# Mutating a minibinder against a YHS domain-containing protein

The target was the YHS domain-containing protein from *Prochlorothrix hollandica*.

Target sequence: MTSETTSETTSETTSETTTETTLAAEADRPPAYFTTPAGVAIDGTDAVAYFTEGKPRAGSPEFSYDWQGATWQFSSADHRDRFQANPEAYAPQYGGYCAWAVSQGYKAPTDPTAWSIVEGKLYLNYDRRIQQRWEKDIPGFIALANDLWTQVMEMEVP

Starting binder sequence: QKKKKYKDEDEEYLKAINKVLYDMTGRKFTEKQKEFMYRKLQENPTLRREYEKLEKEYEEKKKKKQ

In silico complex, binder last:
């Protein structure tokens, strides 16, 4: 008898478990991103403009892209196409929820004008006052939020 | 005798964070969220230190609100 038979059983079980978990996650999971009631990500703000222009710009329904269960809106076709080519390069961290609140174990909405780019990543905060608190220890709050995010992302949105 | 789920100092920290998050969202932590935060406070001294800062800033905000 050879010892070749064990690999197939493990592979088959893993496949079925992965499929079942994925379906359950999609059916019952909270939204991946902070949206308006109409499903528009980050209040319709152009996520690419933060990187290319250094400020928030209002997006338009004319330039939109559906991704991760949300509608993303942009100020130009160029920005939409850039996002579509690599959404993770531009999408805000922590689902676009308040970075400071996530570092405290909670989801909160965000203000598009309370933004920061740190090491090429976009972070949003509830308002300028909370952003100022977050700015007092950006690496520390990012480290906390990174430790907590996988659990916080499962929480219901306020 | 009270049924204490949390140490007194951790309860004070949870009160402070609840007040700030309530001001932000209009909602209080559920009991499950409080339990989660309590565990993280035990495991993470950096988080505890941030709660202390938050509590101090909250007290200052109350005074400046007049």
């Amino acid at each position: 008898m050879t010892s070749e038979t064990t690999s197939e059983t493990t592979s088959e079980t893993t496949s079925e478990t992965t499929t079942e978990t994925t379906l359950a996650a999609e059916a019952d999971r909270p939204p991946a991103y902070f949206t308006t009631p109409a499903g528009v990500a980050i209040d319709g703000t152009d996520a690419v403009a933060y990187f290319t222009e250094g400020k928030p710009r209002a997006g338009s329904p004319e330039f939109s892209y559906d991704w991760q269960g949300a509608t993303w809106q942009f100020s130009s076709a160029d920005h939409r196409d850039r996002f579509q080519a690599n959404p993770e390069a531009y999408a805000p961290q922590y689902g676009g929820y308040c970075a400071w609140a996530v570092s405290q174990g909670y989801k909160a909405p965000t203000d598009p004008t309370a933004w920061s780019i740190v090491e090429g990543k976009l972070y949003l905060n509830y308002d300028r006052r909370i952003q100022q608190r977050w700015e007092k220890d950006i690496p520390g709050f990012i480290a906390l939020a990174n430790d907590l995010w996988t659990q916080v992302m499962e929480m219901e949105v306020p | 005798q009270k049924k204490k789920k949390y140490k007194d100092e951790d309860e004070e920290y949870l009160k402070a964070i609840n007040k700030v998050l309530y001001d932000m969202t209009g909602r209080k932590f559920t009991e499950k969220q409080k339990e989660f935060m309590y565990r993280k406070l035990q495991e993470n001294p950096t988080l505890r230190r941030e709660y202390e800062k938050l509590e101090k800033e909250y007290e200052e905000k109350k005074k400046k609100k007049q």

All structures and binding outcomes described here were computed predictions, not laboratory measurements.

## Trial 1

Changing the binder's L to N at position 47 was predicted to weaken binding. The mutation put a polar amide in place of a hydrophobic side chain in helix 3. Neither version could be placed reliably on the target, so no contacts explained the difference. The starting sequence remained the working design.

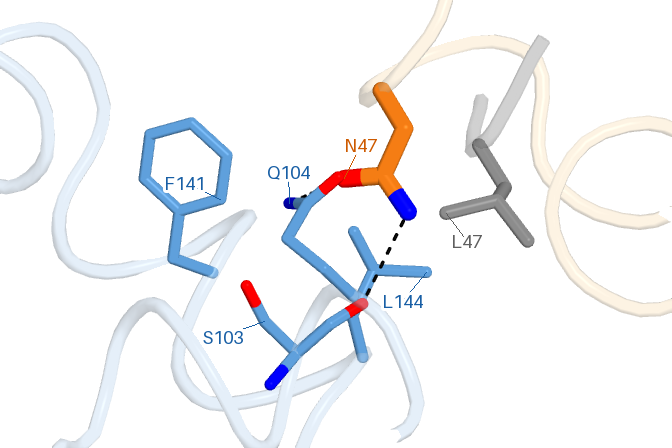
L to N at position 47, with the old side chain in gray, the new one in orange, and target residues S103, Q104, F141 and L144 in blue. These views use one predicted model apiece and draw its polar contacts as dashes; the text follows the consensus of the predictions, so the two can differ.

## Trial 2

The mutation R to I at position 27 brought a predicted gain. The binder now took up a defined pose, with I27, in the loop after helix 1, resting against target A108. A compact hydrocarbon probably suited alanine's methyl group better than a long, charged arginine did. This variant became the working design.

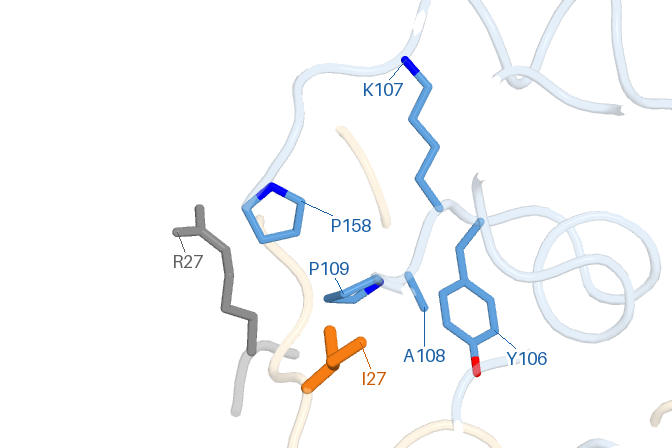
R to I at position 27, with target Y106, A108, P109 and P158.

## Trial 3

Together, I to L at position 27 and T to S at position 46 were expected to hurt binding. Binder I27 had touched target A108, and T46 in helix 3 had touched target L144, but the variant had no dependable placement. Leucine branches differently from isoleucine, and serine lacks threonine's methyl group, so either could have loosened a nonpolar contact. Neither was kept.

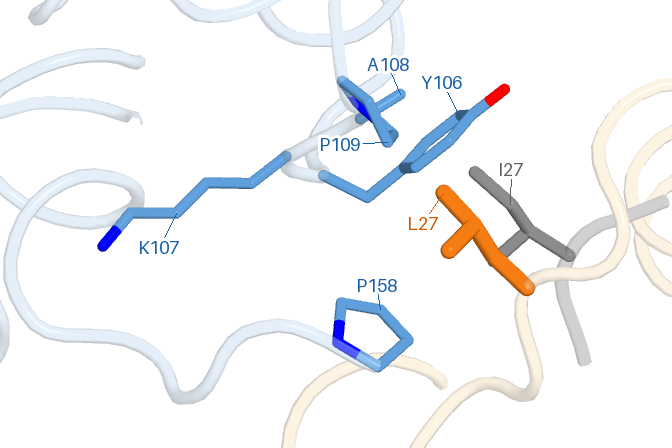
I to L at position 27, with target Y106, A108, P109 and P158.

## Trial 4

Predicted binding was reduced by Q to D at position 33. In helix 2, binder Q33 had lain against target M155 and P158 and hydrogen-bonded to the backbone of target E156. With aspartate the pose became uncertain, perhaps because a short, charged side chain was a poor partner for those nonpolar neighbours. The working design kept Q33.

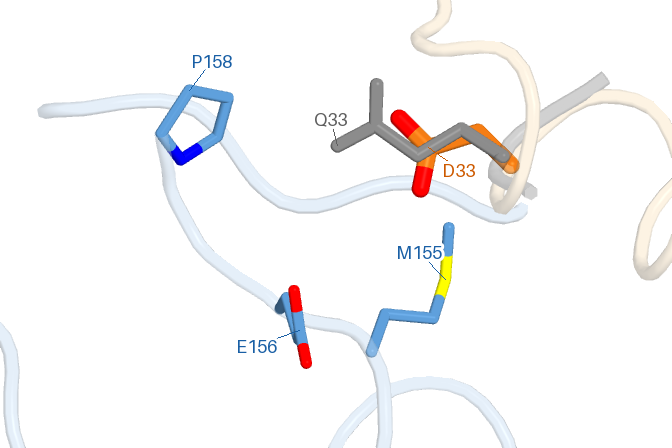
Q to D at position 33, beside target M155, E156 and P158.

## Trial 5

Pairing N to V at position 44 with Y to N at position 51 gave a predicted loss. The binder's loop residue N44 had hydrogen-bonded to target D147, while Y51 in helix 3 had leaned on target Q104 and hydrogen-bonded to its backbone. Valine's side chain cannot form hydrogen bonds, and asparagine lacks tyrosine's reach, so either might explain why the binder no longer settled on the target. Both were dropped.

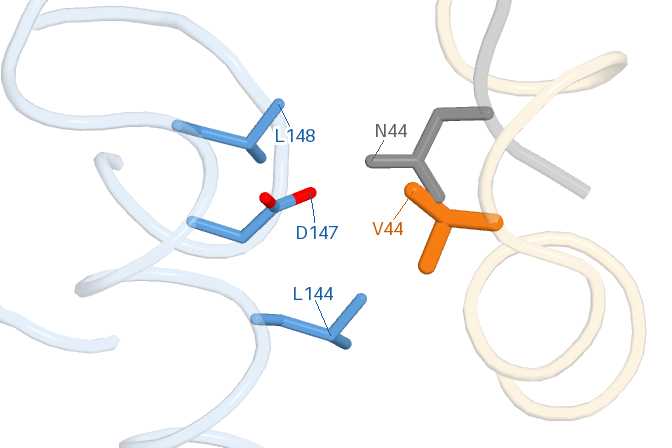
N to V at position 44, near target L144, D147 and L148.

## Trial 6

With M to D at position 24, predicted binding was essentially unchanged. In helix 1, binder M24 had contacted target W100 and R133, and its backbone had hydrogen-bonded to target R129. Aspartate found no lasting partner, and the binder moved.

Binder L21 traded target Y106 for I130 and R133, and binder Y22 gained a hydrogen bond to Y106, while binder T25 and Y51 lost theirs to target Y126 and Q104. The new contacts may have offset the lost ones. The working design stayed as it was.

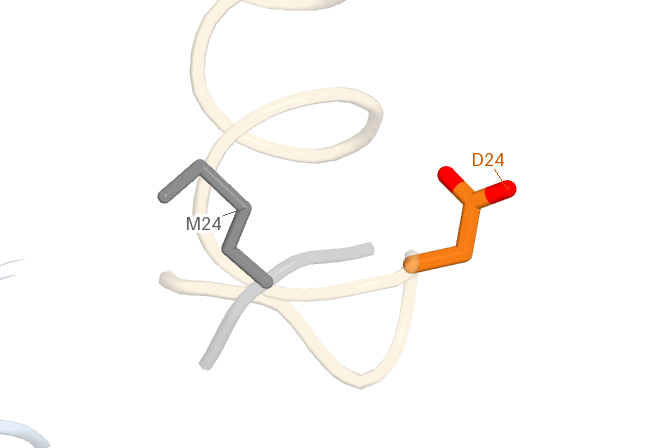
M to D at position 24, with the old binder overlaid on the new pose and no target residue near enough to draw.

## Trial 7

The mutation N to Q at position 44 was predicted to diminish binding. Glutamine retained the amide with which binder N44 had hydrogen-bonded to target D147, yet no reliable pose emerged. Its extra methylene may have carried that group out of position, suggesting that length mattered in this loop as well as polarity. N44 was retained.

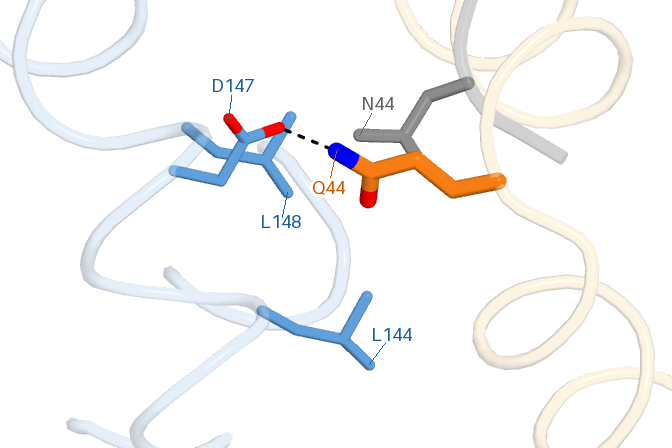
N to Q at position 44, near target L144, D147 and L148.

## Trial 8

A double mutation, I to W at position 27 and F to V at position 29, was expected to hurt binding. These binder loop residues had rested on target A108 and Y106, respectively, and the variant could not be placed with confidence. Tryptophan may have been too bulky, or valine too small to replace an aromatic contact, but the effects were not separated. The pair was discarded.

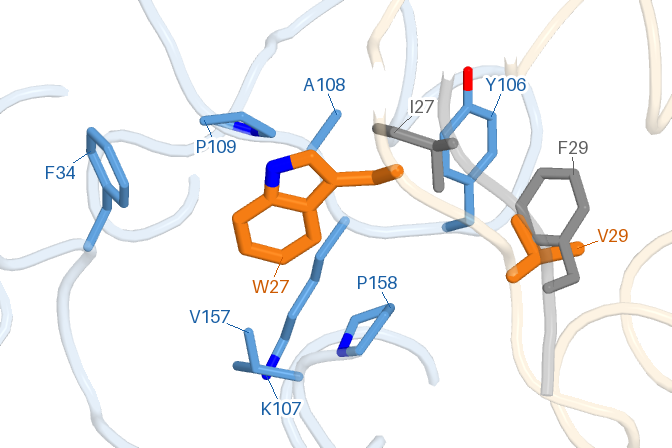
I to W at position 27 and F to V at position 29, with target residues including Y106, A108 and P158.

## Trial 9

Changing Q to F at position 33 led to a predicted loss. Binder Q33's contacts with target M155, E156 and P158 gave way to an unresolved pose. Phenylalanine might seem a good match for methionine and proline, but its broad, rigid ring perhaps fitted less well than a slender, flexible chain. The mutation was not adopted.

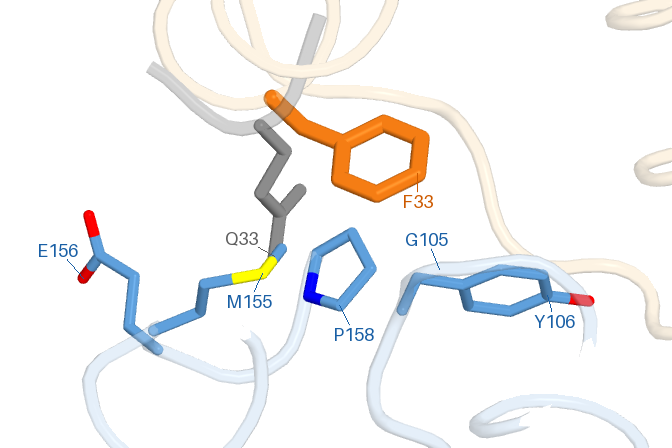
Q to F at position 33, with target Y106, M155, E156 and P158.

## Trial 10

The mutation E to V at position 57 was predicted to weaken binding sharply. In helix 3, binder E57 had formed a salt bridge with target R133. Valine has no charge to offer arginine and is also less favorable in a helix, and either drawback could have contributed to the loss of a defined pose. E57 stayed.

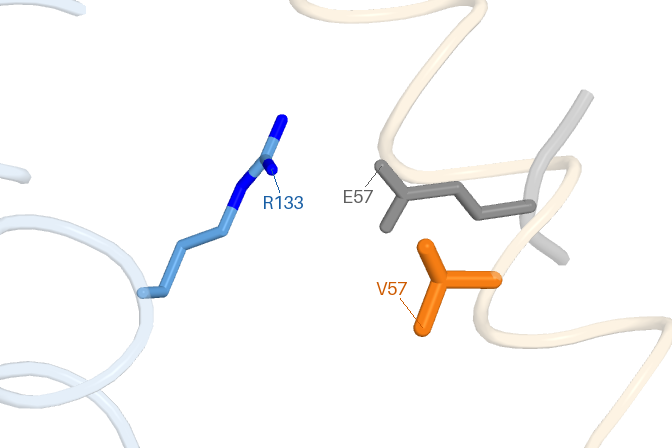
E to V at position 57, with target R133.

## Trial 11

After L to I at position 47, predicted binding was reduced. Binder L47 had sat against target Q104 and L144, whereas the variant's placement was uncertain. Because these side chains are isomers and similarly hydrophobic, shape was the likely cause: isoleucine branches closer to the helix backbone. The working design kept leucine.

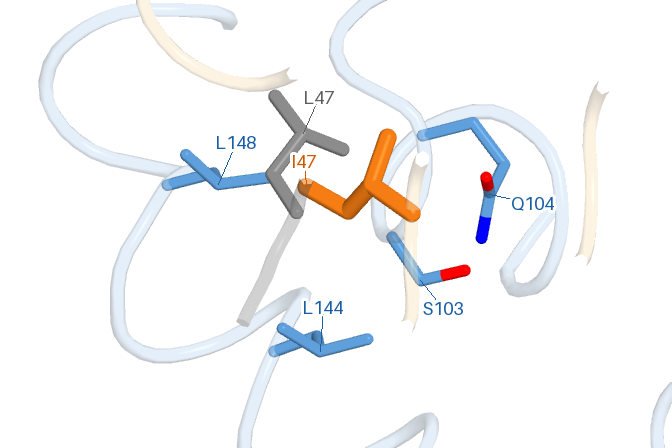
L to I at position 47, among target S103, Q104, L144 and L148.

## Trial 12

Switching L to E at position 54 was expected to hurt binding. From helix 3, binder L54 had pressed against target W100, and with glutamate no clear binding mode remained. A carboxylate was probably a poor substitute for hydrocarbon beside the largely nonpolar indole ring. The mutation was set aside.

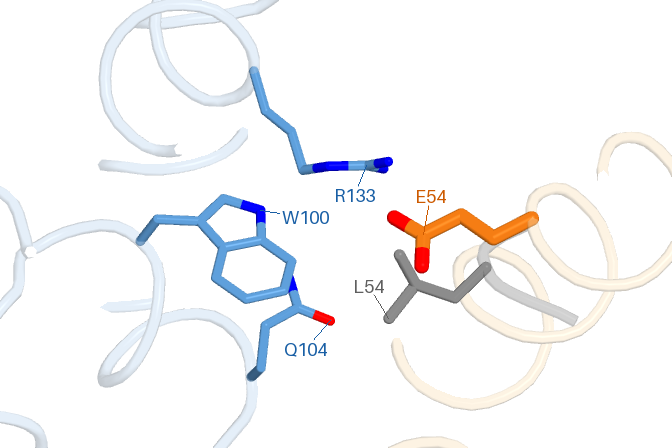
L to E at position 54, with the variant overlaid on the earlier design's pose beside target W100, Q104 and R133.

## Trial 13

On its own, I to L at position 27 was predicted to diminish binding. The pose in which binder I27 met target A108 was no longer well supported. Leucine was therefore unfavorable even without the second mutation of trial 3, which suggested that this loop position needed isoleucine's shape as well as its hydrophobicity. I27 remained.

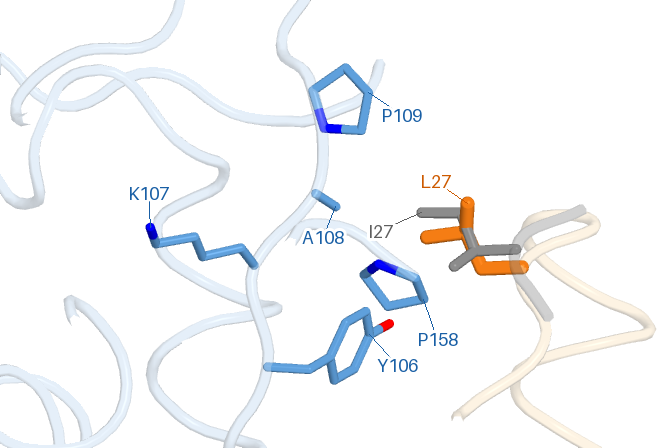
I to L at position 27, beside target Y106, K107, A108, P109 and P158.

## Trial 14

Combining K to R at position 28 with Q to M at position 33 was predicted to boost binding greatly. The binder's loop residue K28 had made no consistent contact, and R28 only grazed target P158. Binder M33 kept the contacts with target M155 and P158 but gave up the hydrogen bond to E156.

Elsewhere, binder T25 lost its backbone hydrogen bond to target Y126, settled against target W100 and Y106, and hydrogen-bonded to Y106. Binder K61 also no longer sat near the like charge of target R133. Flexible, nonpolar methionine plausibly suited position 33 better than aspartate or phenylalanine had, although neither new mutation was tested alone. Both entered the working design.

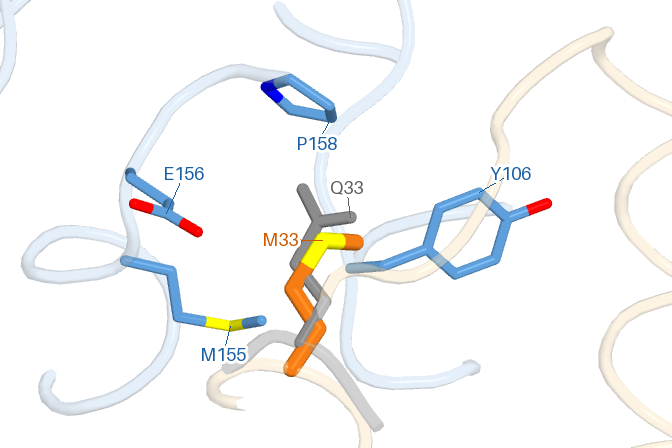
Q to M at position 33, with target Y106, M155, E156 and P158.

## Trial 15

The mutation I to Q at position 17 produced a large predicted loss. Binder I17, in helix 1, had no persistent contact with the target. Glutamine added a hydrogen bond to target Q104, but binder L21, M24 and T25 all lost touch with target W100. The new polar contact apparently could not repay the packing lost around that ring. Isoleucine was kept.

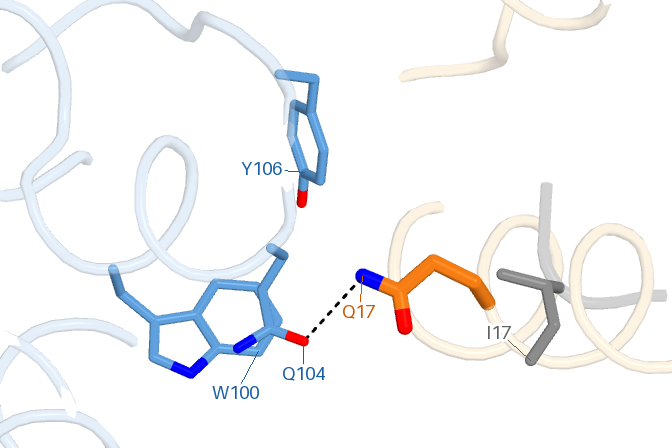
I to Q at position 17, with target W100, Q104 and Y106.

## Trial 16

Applied to the current working design, M to D at position 24 was predicted to weaken binding severely. Binder M24 had nestled against target W100, I130 and R133, while aspartate held no regular contact. As the binder repositioned, its Y13, I17 and V20 picked up target Q104, Y106 and R129, respectively. However, binder L21 left target Y106, and binder T25 lost both its contact with target W100 and its hydrogen bond to Y106.

The same mutation had been neutral in trial 6, so the improved interface perhaps had more to lose. M24 was retained.

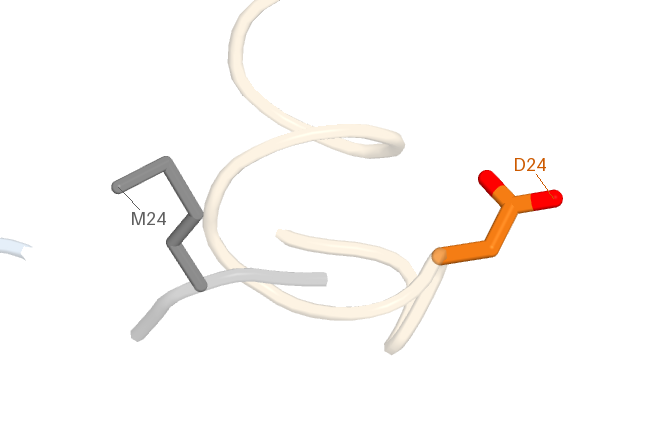
M to D at position 24, with the old binder superimposed on the new pose and no target residue within drawing range.

## Trial 17

Changing M to L at position 37 was expected to help binding. In helix 2, binder M37 had lain against target G105, whereas leucine only brushed target Q104. Binder E50 gained a contact with target Q104, and binder L21 lost one with target W100. The shorter side chain may have let the helices seat differently, but the contacts did not clearly explain the gain. L37 joined the working design.

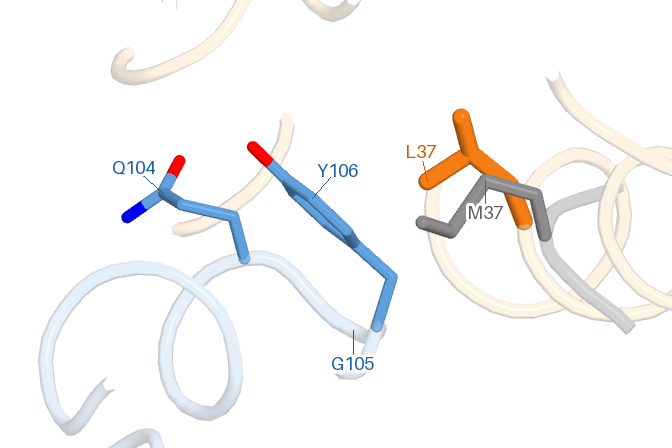
M to L at position 37, near target Q104, G105 and Y106.

## Trial 18

With K to Y at position 40, predicted binding was greatly reduced. Binder K40, in helix 2, had rested on target L148, presumably through the hydrocarbon stretch of its side chain. The tyrosine variant lacked a trustworthy pose, possibly because a stiff ring could not follow the path of the flexible lysine. K40 stayed.

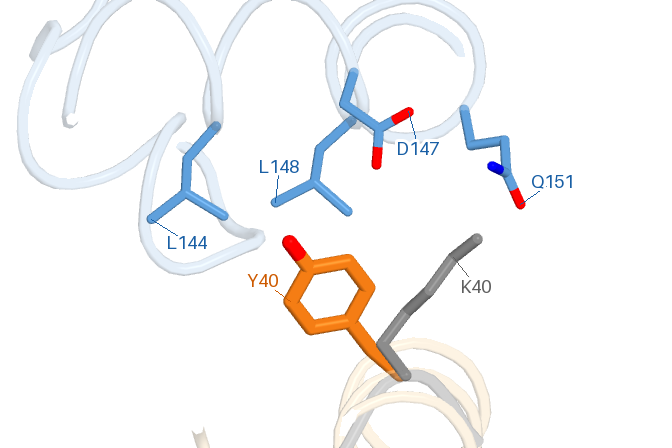
K to Y at position 40, with the variant overlaid on the earlier design's pose near target L144, D147, L148 and Q151.

## Trial 19

Tried with L37 in place, I to Q at position 17 was predicted to diminish binding steeply. Binder I17 still had no regular partner on the target, and this time the variant could not be positioned reliably. Direct contacts did not explain the result, though isoleucine may have supported the binder's fold or the placement of helix 1. The mutation was rejected.

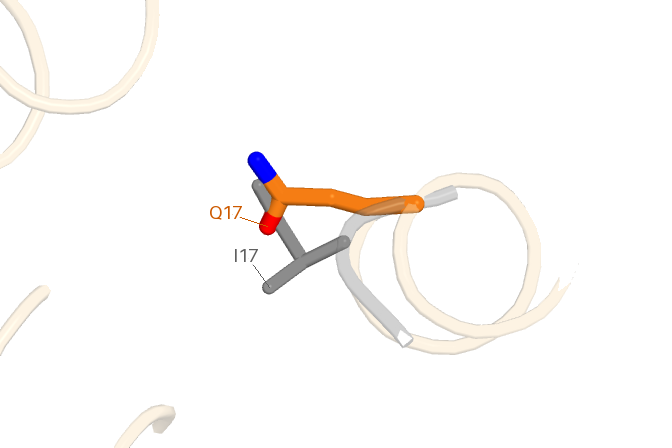
I to Q at position 17, with the variant overlaid on the earlier design's pose and no target residue close enough to show.

## The final design

The best design overall came from trial 17. It carried R to I at position 27, K to R at position 28, Q to M at position 33 and M to L at position 37. Its predicted binding was greatly improved over the start, and its interface was modelled with confidence.

Final binder sequence: QKKKKYKDEDEEYLKAINKVLYDMTGIRFTEKMKEFLYRKLQENPTLRREYEKLEKEYEEKKKKKQ

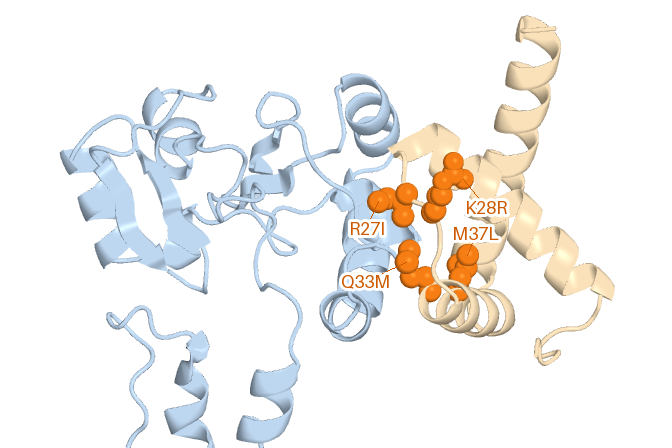
The whole final complex, with the target in pale blue, the binder in pale orange, and side chains that differ from the start as orange spheres.

## What this target wants from a binder

The predictions favored closely fitted, mostly nonpolar side chains around target W100, Y106, A108 and I130. Binder L21, M24, T25, I27, F29 and L54 covered this surface, with T25 also hydrogen-bonding to target Y106. At binder position 27, isoleucine was preferred to both arginine and leucine.

Beside target M155 and P158, the favored binder residue was a flexible methionine at position 33, although its credit was shared with R28. Binder F36, never varied, spanned target G105, Q151, V152 and M155. Binder K40 met target L148, T46 met target L144, and L47, E50 and Y51 gathered around target Q104. Among polar residues, the predictions supported glutamate at binder position 57, opposite target R133, and asparagine over glutamine at position 44. They also favored binder I17 and L37, despite little or no direct contact.

The models argued against putting an acidic side chain at binder position 33 or 54, or at 24 once the interface had improved, and against aromatic rings at 33 or 40. They also disfavored giving up the salt bridge at 57, or trading packing around target W100 for a new hydrogen bond. Even swapping leucine and isoleucine at binder position 27 or 47 brought a predicted loss, so shape appeared to matter alongside chemical class.